What a nanobody needs to hold the KDP operon transcriptional regulator

The problem at this site is that two different surfaces sit side by side. One is a helical face of phenylalanine, leucine, alanine and glycine, nonpolar and mostly low in relief. The other is a strand rich in isoleucine, valine and leucine, whose backbone can pair with a binder's loop. Charged residues lie around them. A binder has to cover greasy surface, satisfy the strand's backbone and avoid burying charge without a partner. The target is the KDP operon transcriptional regulator from Gammaproteobacteria, and the binder is a nanobody. Every structure and binding outcome described here comes from a prediction model, not from an experiment.

Target: MTNVLIVEDEQAIRRFLRAALEGDGLRVYEAETLQRGLLEAATRKPDLIILDLGLPDGDGNDFIRDLRQWSAIPIIVLSARSEENG

Starting nanobody: QVQLVESGGGLVQTGGSLRLSCAASGRTFSITIMGWFRQAPGKEREFVSSILWIRGRTFYANSVKGRFTISRDNAKNTVYLQMNSLKAEDTAVYYCAALTRRPIGSDPFKLEIYWGQGTQVTVSS

Co-folded model of the target and the binder:
């Protein structure tokens, strides 16, 4: 079973993503902050991390740098786009 | 890129029905799931419903189960939300959303959420 960790602070977005991932047969863990995300990555050892870079407790690039000190877990960056096409 | 255009909002009495539409255009082959969110003034954005684009499996918030039905039309790249038995608490701006999975340049993976402009639903007594 492939395990995915979602690092995203908005509950509605986490639910939207969980539906997509569980619909594809993946097991989903969630973290609401970057700090919690690092803890869950170390604890749960997911196969994949989906990361929103703009979380309230810091810079997602720092998360990536910190994680890479001990892990090569693939990271997919989540972008939220407005009607500004971007 | 994906463009989303919602329609079908409006004013309706309690117990009434509305059908929202969201037409997707652009790189629609990259869409994995589409759905509806809503946000009332002073409240957090709330998940309403979603549908897996290819497989058609549906998901609903508990607050709307049995009253709302999400569906899609493959030929039109359009998702629908049929809203029945509407209540005052359903009053909100409803947003269509699409999750896409795309490589960007040399990167193998990126997930993007595209949002429509929103359509107002007002339920009055």
């Amino acid at each position: 079973m492939t395990n995915v960790l979602i690092v995203e602070d908005e509950q509605a977005i986490r639910r939207f993503l969980r539906a997509a991932l569980e619909g594809d047969g993946l097991r989903v863990y969630e973290a609401e902050t970057l700090q919690r995300g690092l803890l869950e990555a170390a604890t749960r050892k997911p196969d994949l991390i989906i990361l929103d870079l703009g979380l309230p407790d810091g810079d997602g690039n720092d998360f990536i740098r910190d994680l890479r000190q001990w892990s090569a877990i693939p990271i997919i960056v989540l972008s939220a786009r407005s009607e500004e096409n971007g | 890129q994906v463009q989303l255009v919602e329609s079908g909002g409006g004013l309706v009495q309690t117990g009434g029905s509305l059908r929202l539409s969201c037409a997707a255009s652009g790189r629609t082959f990259s869409i994995t799931i589409m759905g509806w969110f809503r946000q009332a003034p002073g409240k957090e954005r709330e998940f309403v419903s979603s549908i897996l684009w290819i497989r058609g499996r549906t998901f609903y918030a508990n607050s709307v189960k049995g009253r709302f039905t999400i569906s899609r039309d493959n030929a039109k790249n359009t998702v629908y939300l049929q809203m029945n038995s509407l209540k005052a608490e359903d009053t909100a701006v409803y947003y269509c959303a699409a999750l896409t999975r795309r490589p960007i340049g040399s990167d193998p993976f990126k997930l993007e959420i595209y949002w429509g402009q929103g359509t107002q639903v007002t339920v009055s007594s």

Numbers run sequentially along each chain as shown. In the starting model, I33 in CDR1, S50, L52 and F59 in CDR2, and A97 and L99 in CDR3 cover the target's helix around F16, A19, A20 and G23. L111 and I113, late in CDR3, pack on the strand and pair with its backbone. Framework residues F37, F47 and W115 add nonpolar contact, and R45 forms a salt bridge with the target's E10. Each round below is compared with the working design at that point.

Round 1 combines G35A in CDR1 with F109Y and E112S in CDR3. G35 only grazes the target's F16, F109 packs on I76, and E112 lies close to S79 without much contact. Predicted binding is weaker, and the working design stays as it is. The model doesn't place this variant with confidence, so its contacts can't say which mutation matters.

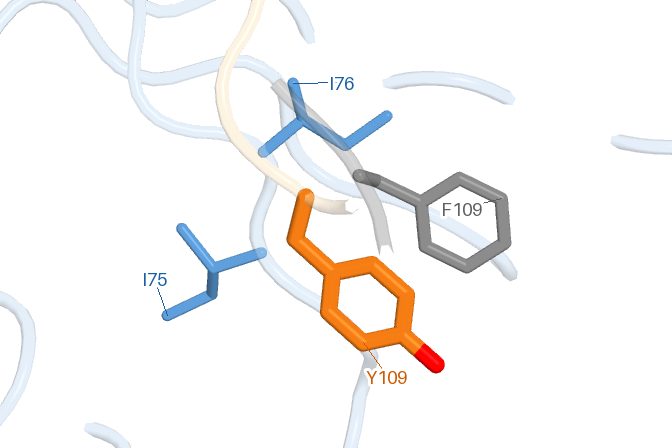
Close-up of F109Y, with the old side chain in gray, the new one in orange and the target's I75 and I76 in blue. These views use one predicted model apiece and draw its polar contacts as dashes; only those that persist from model to model count as bonds in the text.

Round 2 is R55S in CDR2 with T100Y in CDR3. Neither old residue holds the target steadily. Predicted binding is stronger, so both mutations are carried forward. S55 and Y100 don't touch the target either, but the binder's unchanged R101 now forms a salt bridge with the target's D24. That pairing of opposite charges may help, even though F109 and L111 lose their packing on I76.

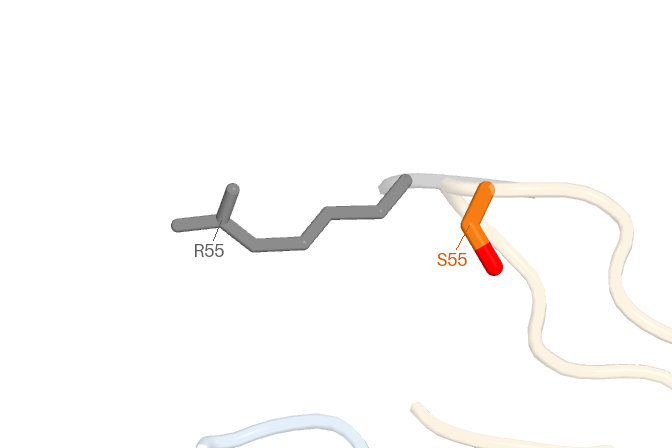
Close-up of R55S, where no target residue is close enough to be drawn.

Round 3 brings T32I in CDR1, and S106G and F109Y in CDR3. T32 packs on the target's A20, S106 touches nothing steadily, and F109 pairs backbone to backbone with V77. Predicted binding is weaker, and the mutations are dropped. Y109 keeps the backbone pairing, while I32 has only a slight contact with A20. That small loss may contribute, but it hardly explains the result alone.

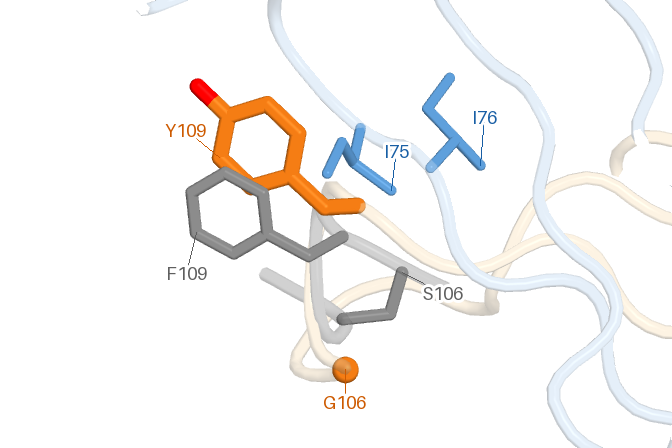
Close-up of F109Y and S106G, with the target's I75 and I76.

Round 4 changes four nonpolar contact residues: I33V, F59I, L111Y and I113V. I33 packs on F16, A19 and A20, and F59 on A19. L111 packs on I50 and L78, I113 on F16 and L78, and both pair with the strand's backbone. Predicted binding is far weaker, and the working design is kept. No reliable placement comes out of the model. The changes in side-chain size and shape may fit poorly together, but the round can't separate them.

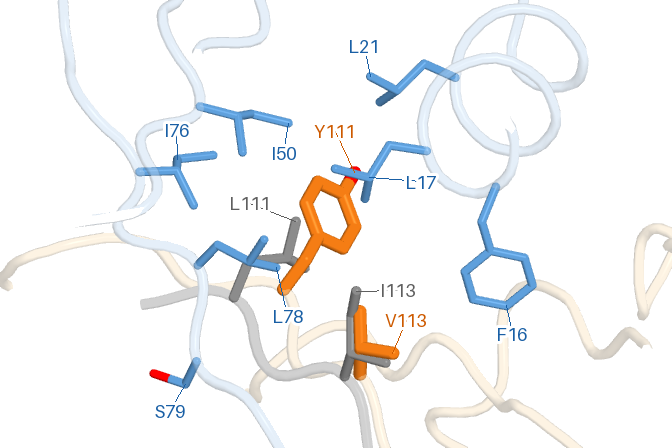
Close-up of L111Y and I113V, with the target's F16, L17, L21, I50, I76, L78 and S79.

Round 5 pairs I33A with K110R. I33 still packs on F16, A19 and A20, while K110 makes only light contact with I76, V77 and S79. Predicted binding is stronger, and both mutations join the working design. A33 packs on F16 alone, but F47 now reaches F16 and L52 packs on A20 and G23. The smaller alanine may let these neighbors settle closer, although W115 gives up its packing on R81.

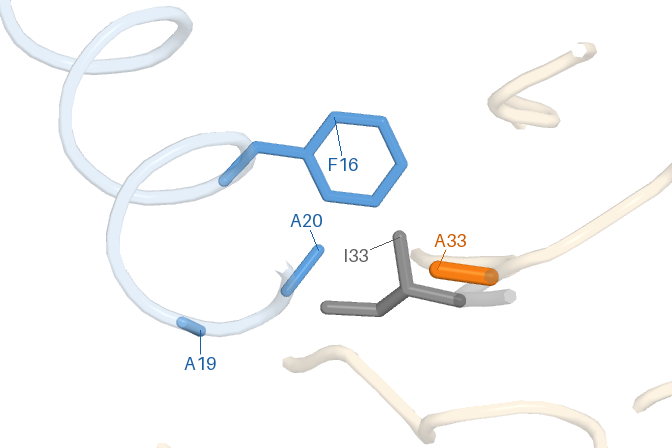
Close-up of I33A, with the target's F16, A19 and A20.

Round 6 is S50N in CDR2, with A98G and F109Y in CDR3. S50 packs on F16, A98 skims the same residue, and F109 lies lightly against I75, I76 and V77. Predicted binding is weaker, so nothing is carried forward. The variant does gain polar contacts: the N50 side chain hydrogen-bonds to F16's backbone, and R110 bonds to S79. Y109 also packs on I76 and pairs with V77's backbone. But A97 loses F16, E112 loses R81, and W115 loses its backbone pairing with R81. These losses may outweigh the gains.

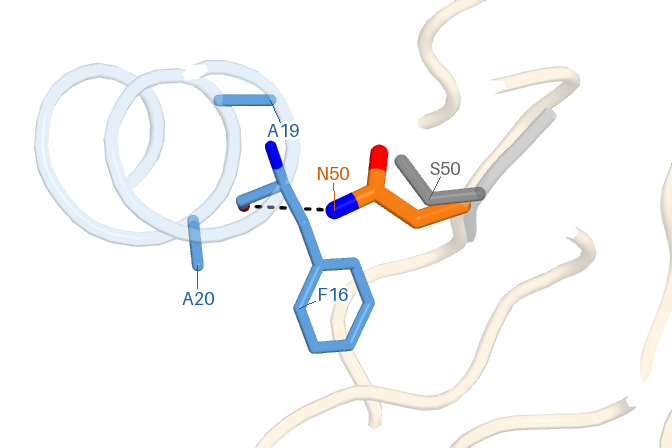
Close-up of S50N, with the target's F16, A19 and A20.

Round 7 joins S50Y to I113V. S50 packs on F16. I113 packs on F16 and L78 and pairs with the backbones of S79 and R81. Predicted binding is far weaker, and the working design doesn't change. The model finds no dependable pose. Tyrosine is much larger than serine, so crowding against the helix is plausible, but I113V could also contribute.

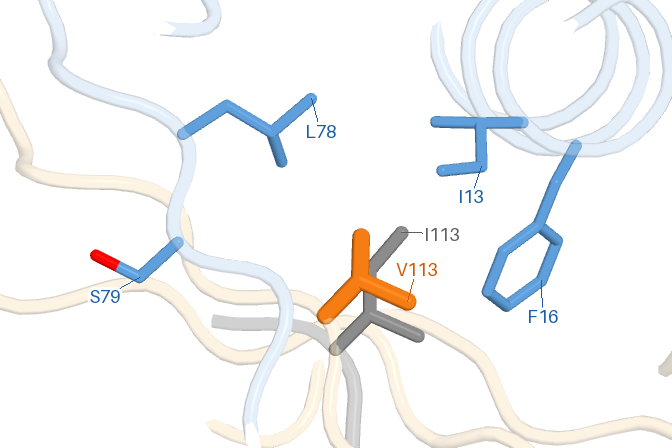
Close-up of I113V, with the target's I13, F16, L78 and S79.

Round 8 combines three CDR3 mutations, A98I, E112D and I113R. A98 has a marginal contact with F16, E112 packs on R81 and forms a salt bridge with it, and I113 has the packing and pairing just described. Predicted binding is far weaker, and all three are set aside. The pose is again uncertain. Placing arginine's charge where isoleucine met nonpolar side chains is a likely problem, though not an isolated one.

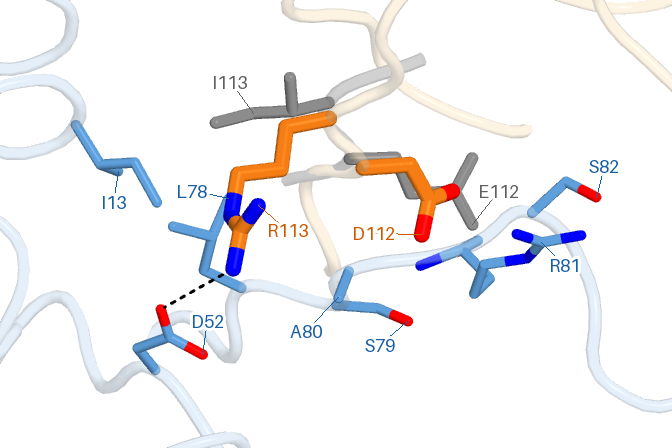
Close-up of I113R and E112D, with the target's I13, D52, L78, S79, A80, R81 and S82.

Round 9 contains R57K, A98E, F109Y and L111G. R57 sits lightly against E22 and G23, A98 is near F16, and F109 is near I75, I76 and V77. L111 packs on I50 and L78 and pairs with the backbones of V77 and S79. Predicted binding is far weaker, and the working design stands. G111 keeps both backbone pairings but has no side chain to pack, which may be costly. K57 loses its light contact, E98 stays close to F16, and Y109 packs on I76 and pairs with the backbones of I75 and V77.

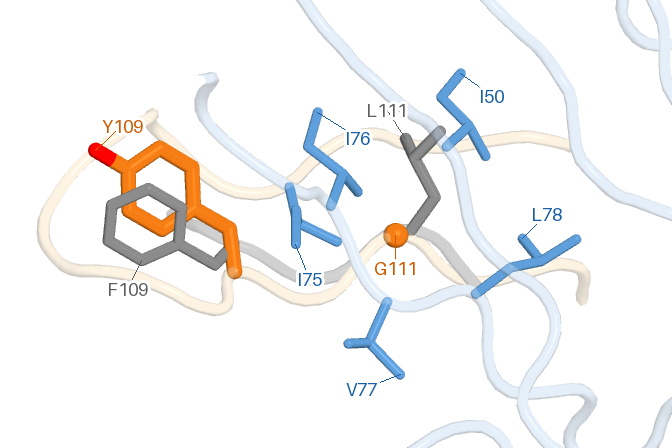
Close-up of L111G and F109Y, with the target's I50, I75, I76, V77 and L78.

Round 10 is R57L with L99G. R57 makes its light contact with E22 and G23, while L99 packs on F16 and L17. Predicted binding is far weaker, and neither mutation is kept. L57 stays near G23, but G99 is left with only a trace of contact with F16. A97 also loses F16, and E112 loses both its packing and its salt bridge with R81. Losing the leucine side chain is a reasonable suspect.

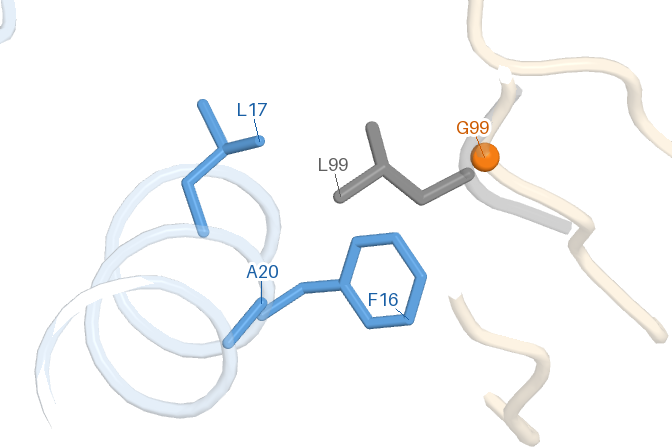
Close-up of L99G, with the target's F16, L17 and A20.

Round 11 is G35Y, S50N and A98W. All three old residues face F16: S50 packs on it, while G35 and A98 are only just in contact. Predicted binding is far weaker, and the working design remains. There is no trustworthy pose to inspect. Tyrosine and tryptophan are far bulkier than the glycine and alanine they replace, so a clash is possible.

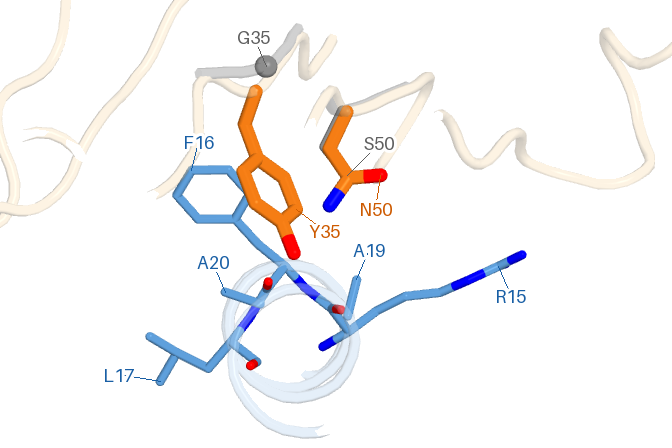
Close-up of G35Y and S50N, laid onto the earlier design's pose, with the target's R15, F16, L17, A19 and A20.

Round 12 changes F29S in CDR1, R57I in CDR2, and P108S and F109Y in CDR3. F29 and P108 have no steady contact, R57 lies lightly on E22 and G23, and F109 on I75, I76 and V77. Predicted binding is stronger, and all four mutations are carried forward. The contacts don't explain why. I113 gains packing on A80, but E112 and Y114 lose R81, I57 has no steady contact, and Y109 only brushes I76.

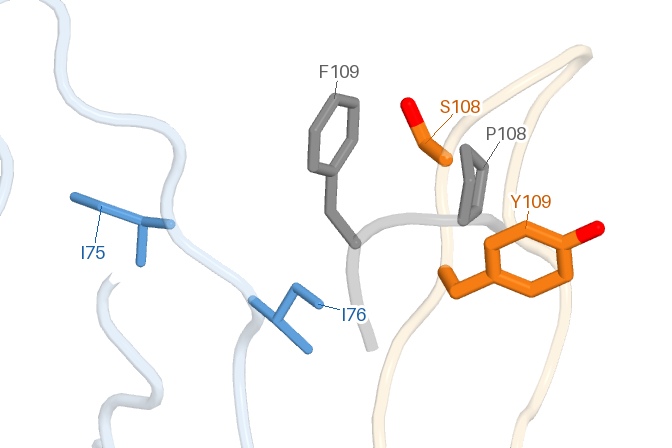
Close-up of F109Y and P108S, with the target's I75 and I76.

Round 13 is A33I, A98F and E112M. A33 packs on F16, A98 approaches it, and E112 is close to L78 and S79. Predicted binding is far weaker, and the working design keeps its residues. I33 does pack on F16, A19 and A20, and M112 on S79, while F98 adds little. Meanwhile F37 loses I13, L52 loses A20 and A97 loses F16. The larger side chains may be pushing neighbors away.

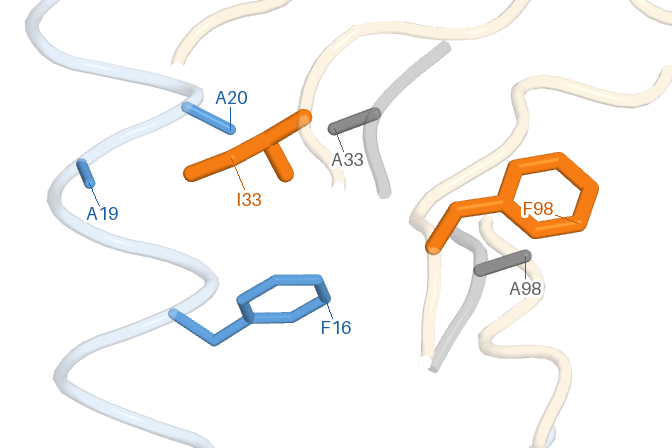
Close-up of A33I and A98F, with the target's F16, A19 and A20.

Round 14 is L99F, R110Y, L111N and E112Y. L99 packs on F16 and L17, R110 on V77, and L111 on I50, I76 and L78 while pairing with the strand's backbone. E112 is only near L78 and S79. Predicted binding is far weaker, and the mutations go no further. F99 reaches more of the helix, adding A20 and L21. N111, however, keeps only I76 and loses the backbone pairing, and I113 loses A80. A polar asparagine in a nonpolar contact is a likely contributor.

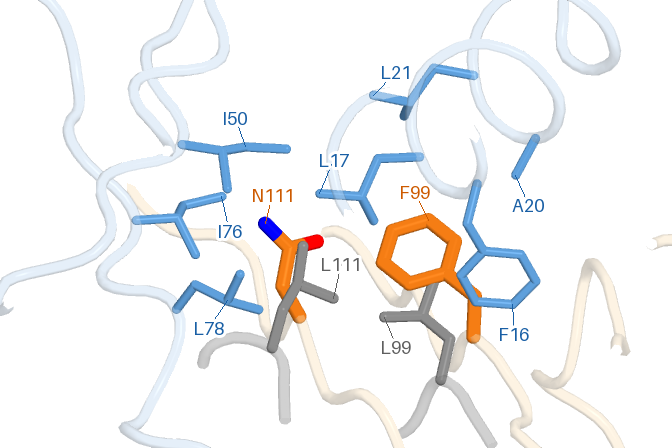
Close-up of L111N and L99F, with the target's F16, L17, A20, L21, I50, I76 and L78.

Round 15 is L111I with I113W. L111 has the contacts just described, and I113 packs on F16, L78 and A80 and pairs with S79's backbone. Predicted binding is far weaker, and the working design is retained. The model can't settle on a pose. Tryptophan may be too large for isoleucine's place, but L111I isn't cleared.

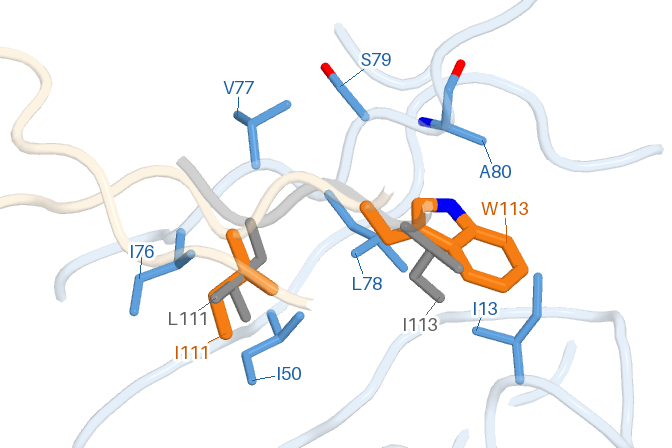
Close-up of I113W and L111I, with the target's I13, I50, I76, V77, L78, S79 and A80.

Round 16 is A33S, I57R, P103N and I104L. A33 packs on F16, while the other three have no steady contact. Predicted binding is about the same, so the working design isn't replaced. S33 touches F16 and A20 only lightly, and R57 returns to the edge of E22 and G23. These small shifts fit a result with no clear change.

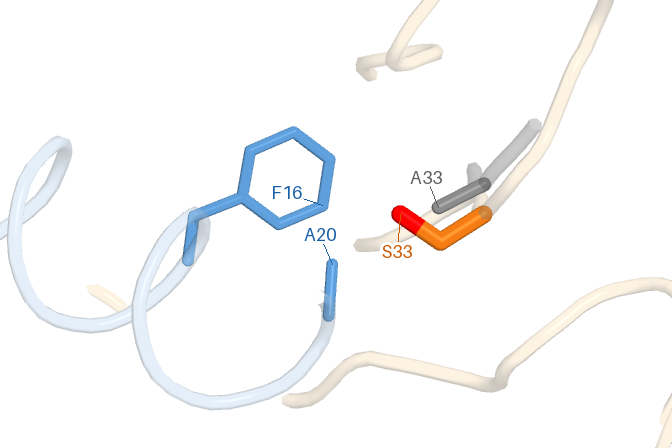
Close-up of A33S, with the target's F16 and A20.

Round 17 is S30G in CDR1, L52S in CDR2 and D107G in CDR3. L52 packs on A20 and G23, and the other two don't touch the target steadily. Predicted binding is stronger, and all three mutations enter the working design. S52 keeps only light contact with A19, A20 and G23, but I57 and F59 now pack on G23. The smaller serine may make room for them, even though A33 loses its packing on F16.

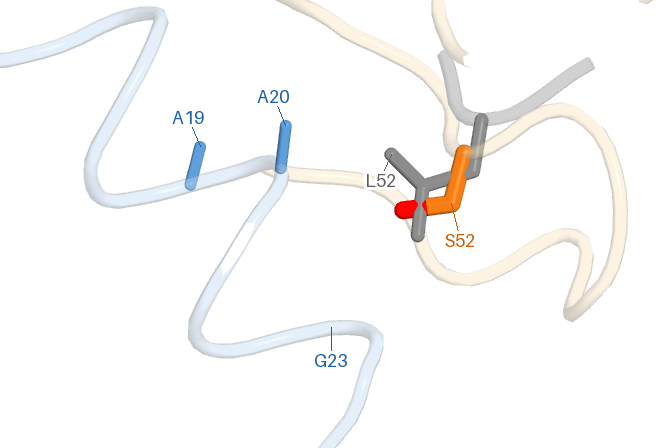
Close-up of L52S, with the target's A19, A20 and G23.

The design from round 17 is the best overall, with far stronger predicted binding than the starting nanobody.

Final nanobody: QVQLVESGGGLVQTGGSLRLSCAASGRTSGITAMGWFRQAPGKEREFVSSISWISGITFYANSVKGRFTISRDNAKNTVYLQMNSLKAEDTAVYYCAALYRRPIGSGSYRLEIYWGQGTQVTVSS

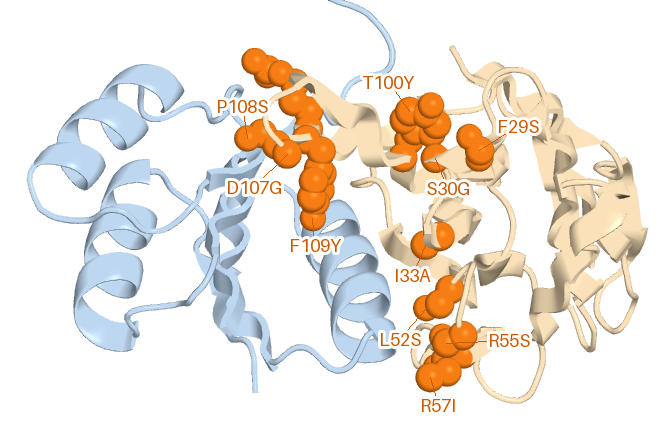
The whole final complex, with the target in pale blue, the binder in pale orange, and side chains that differ from the start shown as orange spheres.

What does this target want from a binder? On the strand, the predictions favor a leucine at 111, packing on I50, I76 and L78 while its backbone pairs with V77 and S79. Tyrosine, glycine, asparagine and isoleucine there all appear in far weaker rounds, always with other mutations. I113 looks similar: valine, arginine and tryptophan never do well, so a medium-sized nonpolar residue is the safer choice.

On the helix, L99 suits F16 and L17, and nothing tried there improves on it. Small residues are favored at 50 and 98, where every replacement falls in a weaker round. Position 33 accepts alanine and probably serine, and position 52 accepts serine, provided that neighbors such as F47, I57 and F59 cover the helix. Position 57 is forgiving, since isoleucine and arginine give similar predictions. So is 109, where tyrosine appears in both weaker and stronger rounds.

F37, F47, A97, W115 and the R45 salt bridge with E10 persist in the final model. They were never mutated, so keeping them is sensible but untested. Contact with R81 seems dispensable, because predicted binding improves in rounds that lose some of it. Above all, avoid charge or bulk at 113, polar side chains at 111, and large residues crowded against F16. A new contact is no guarantee either: several weaker variants gain one while their neighbors lose others.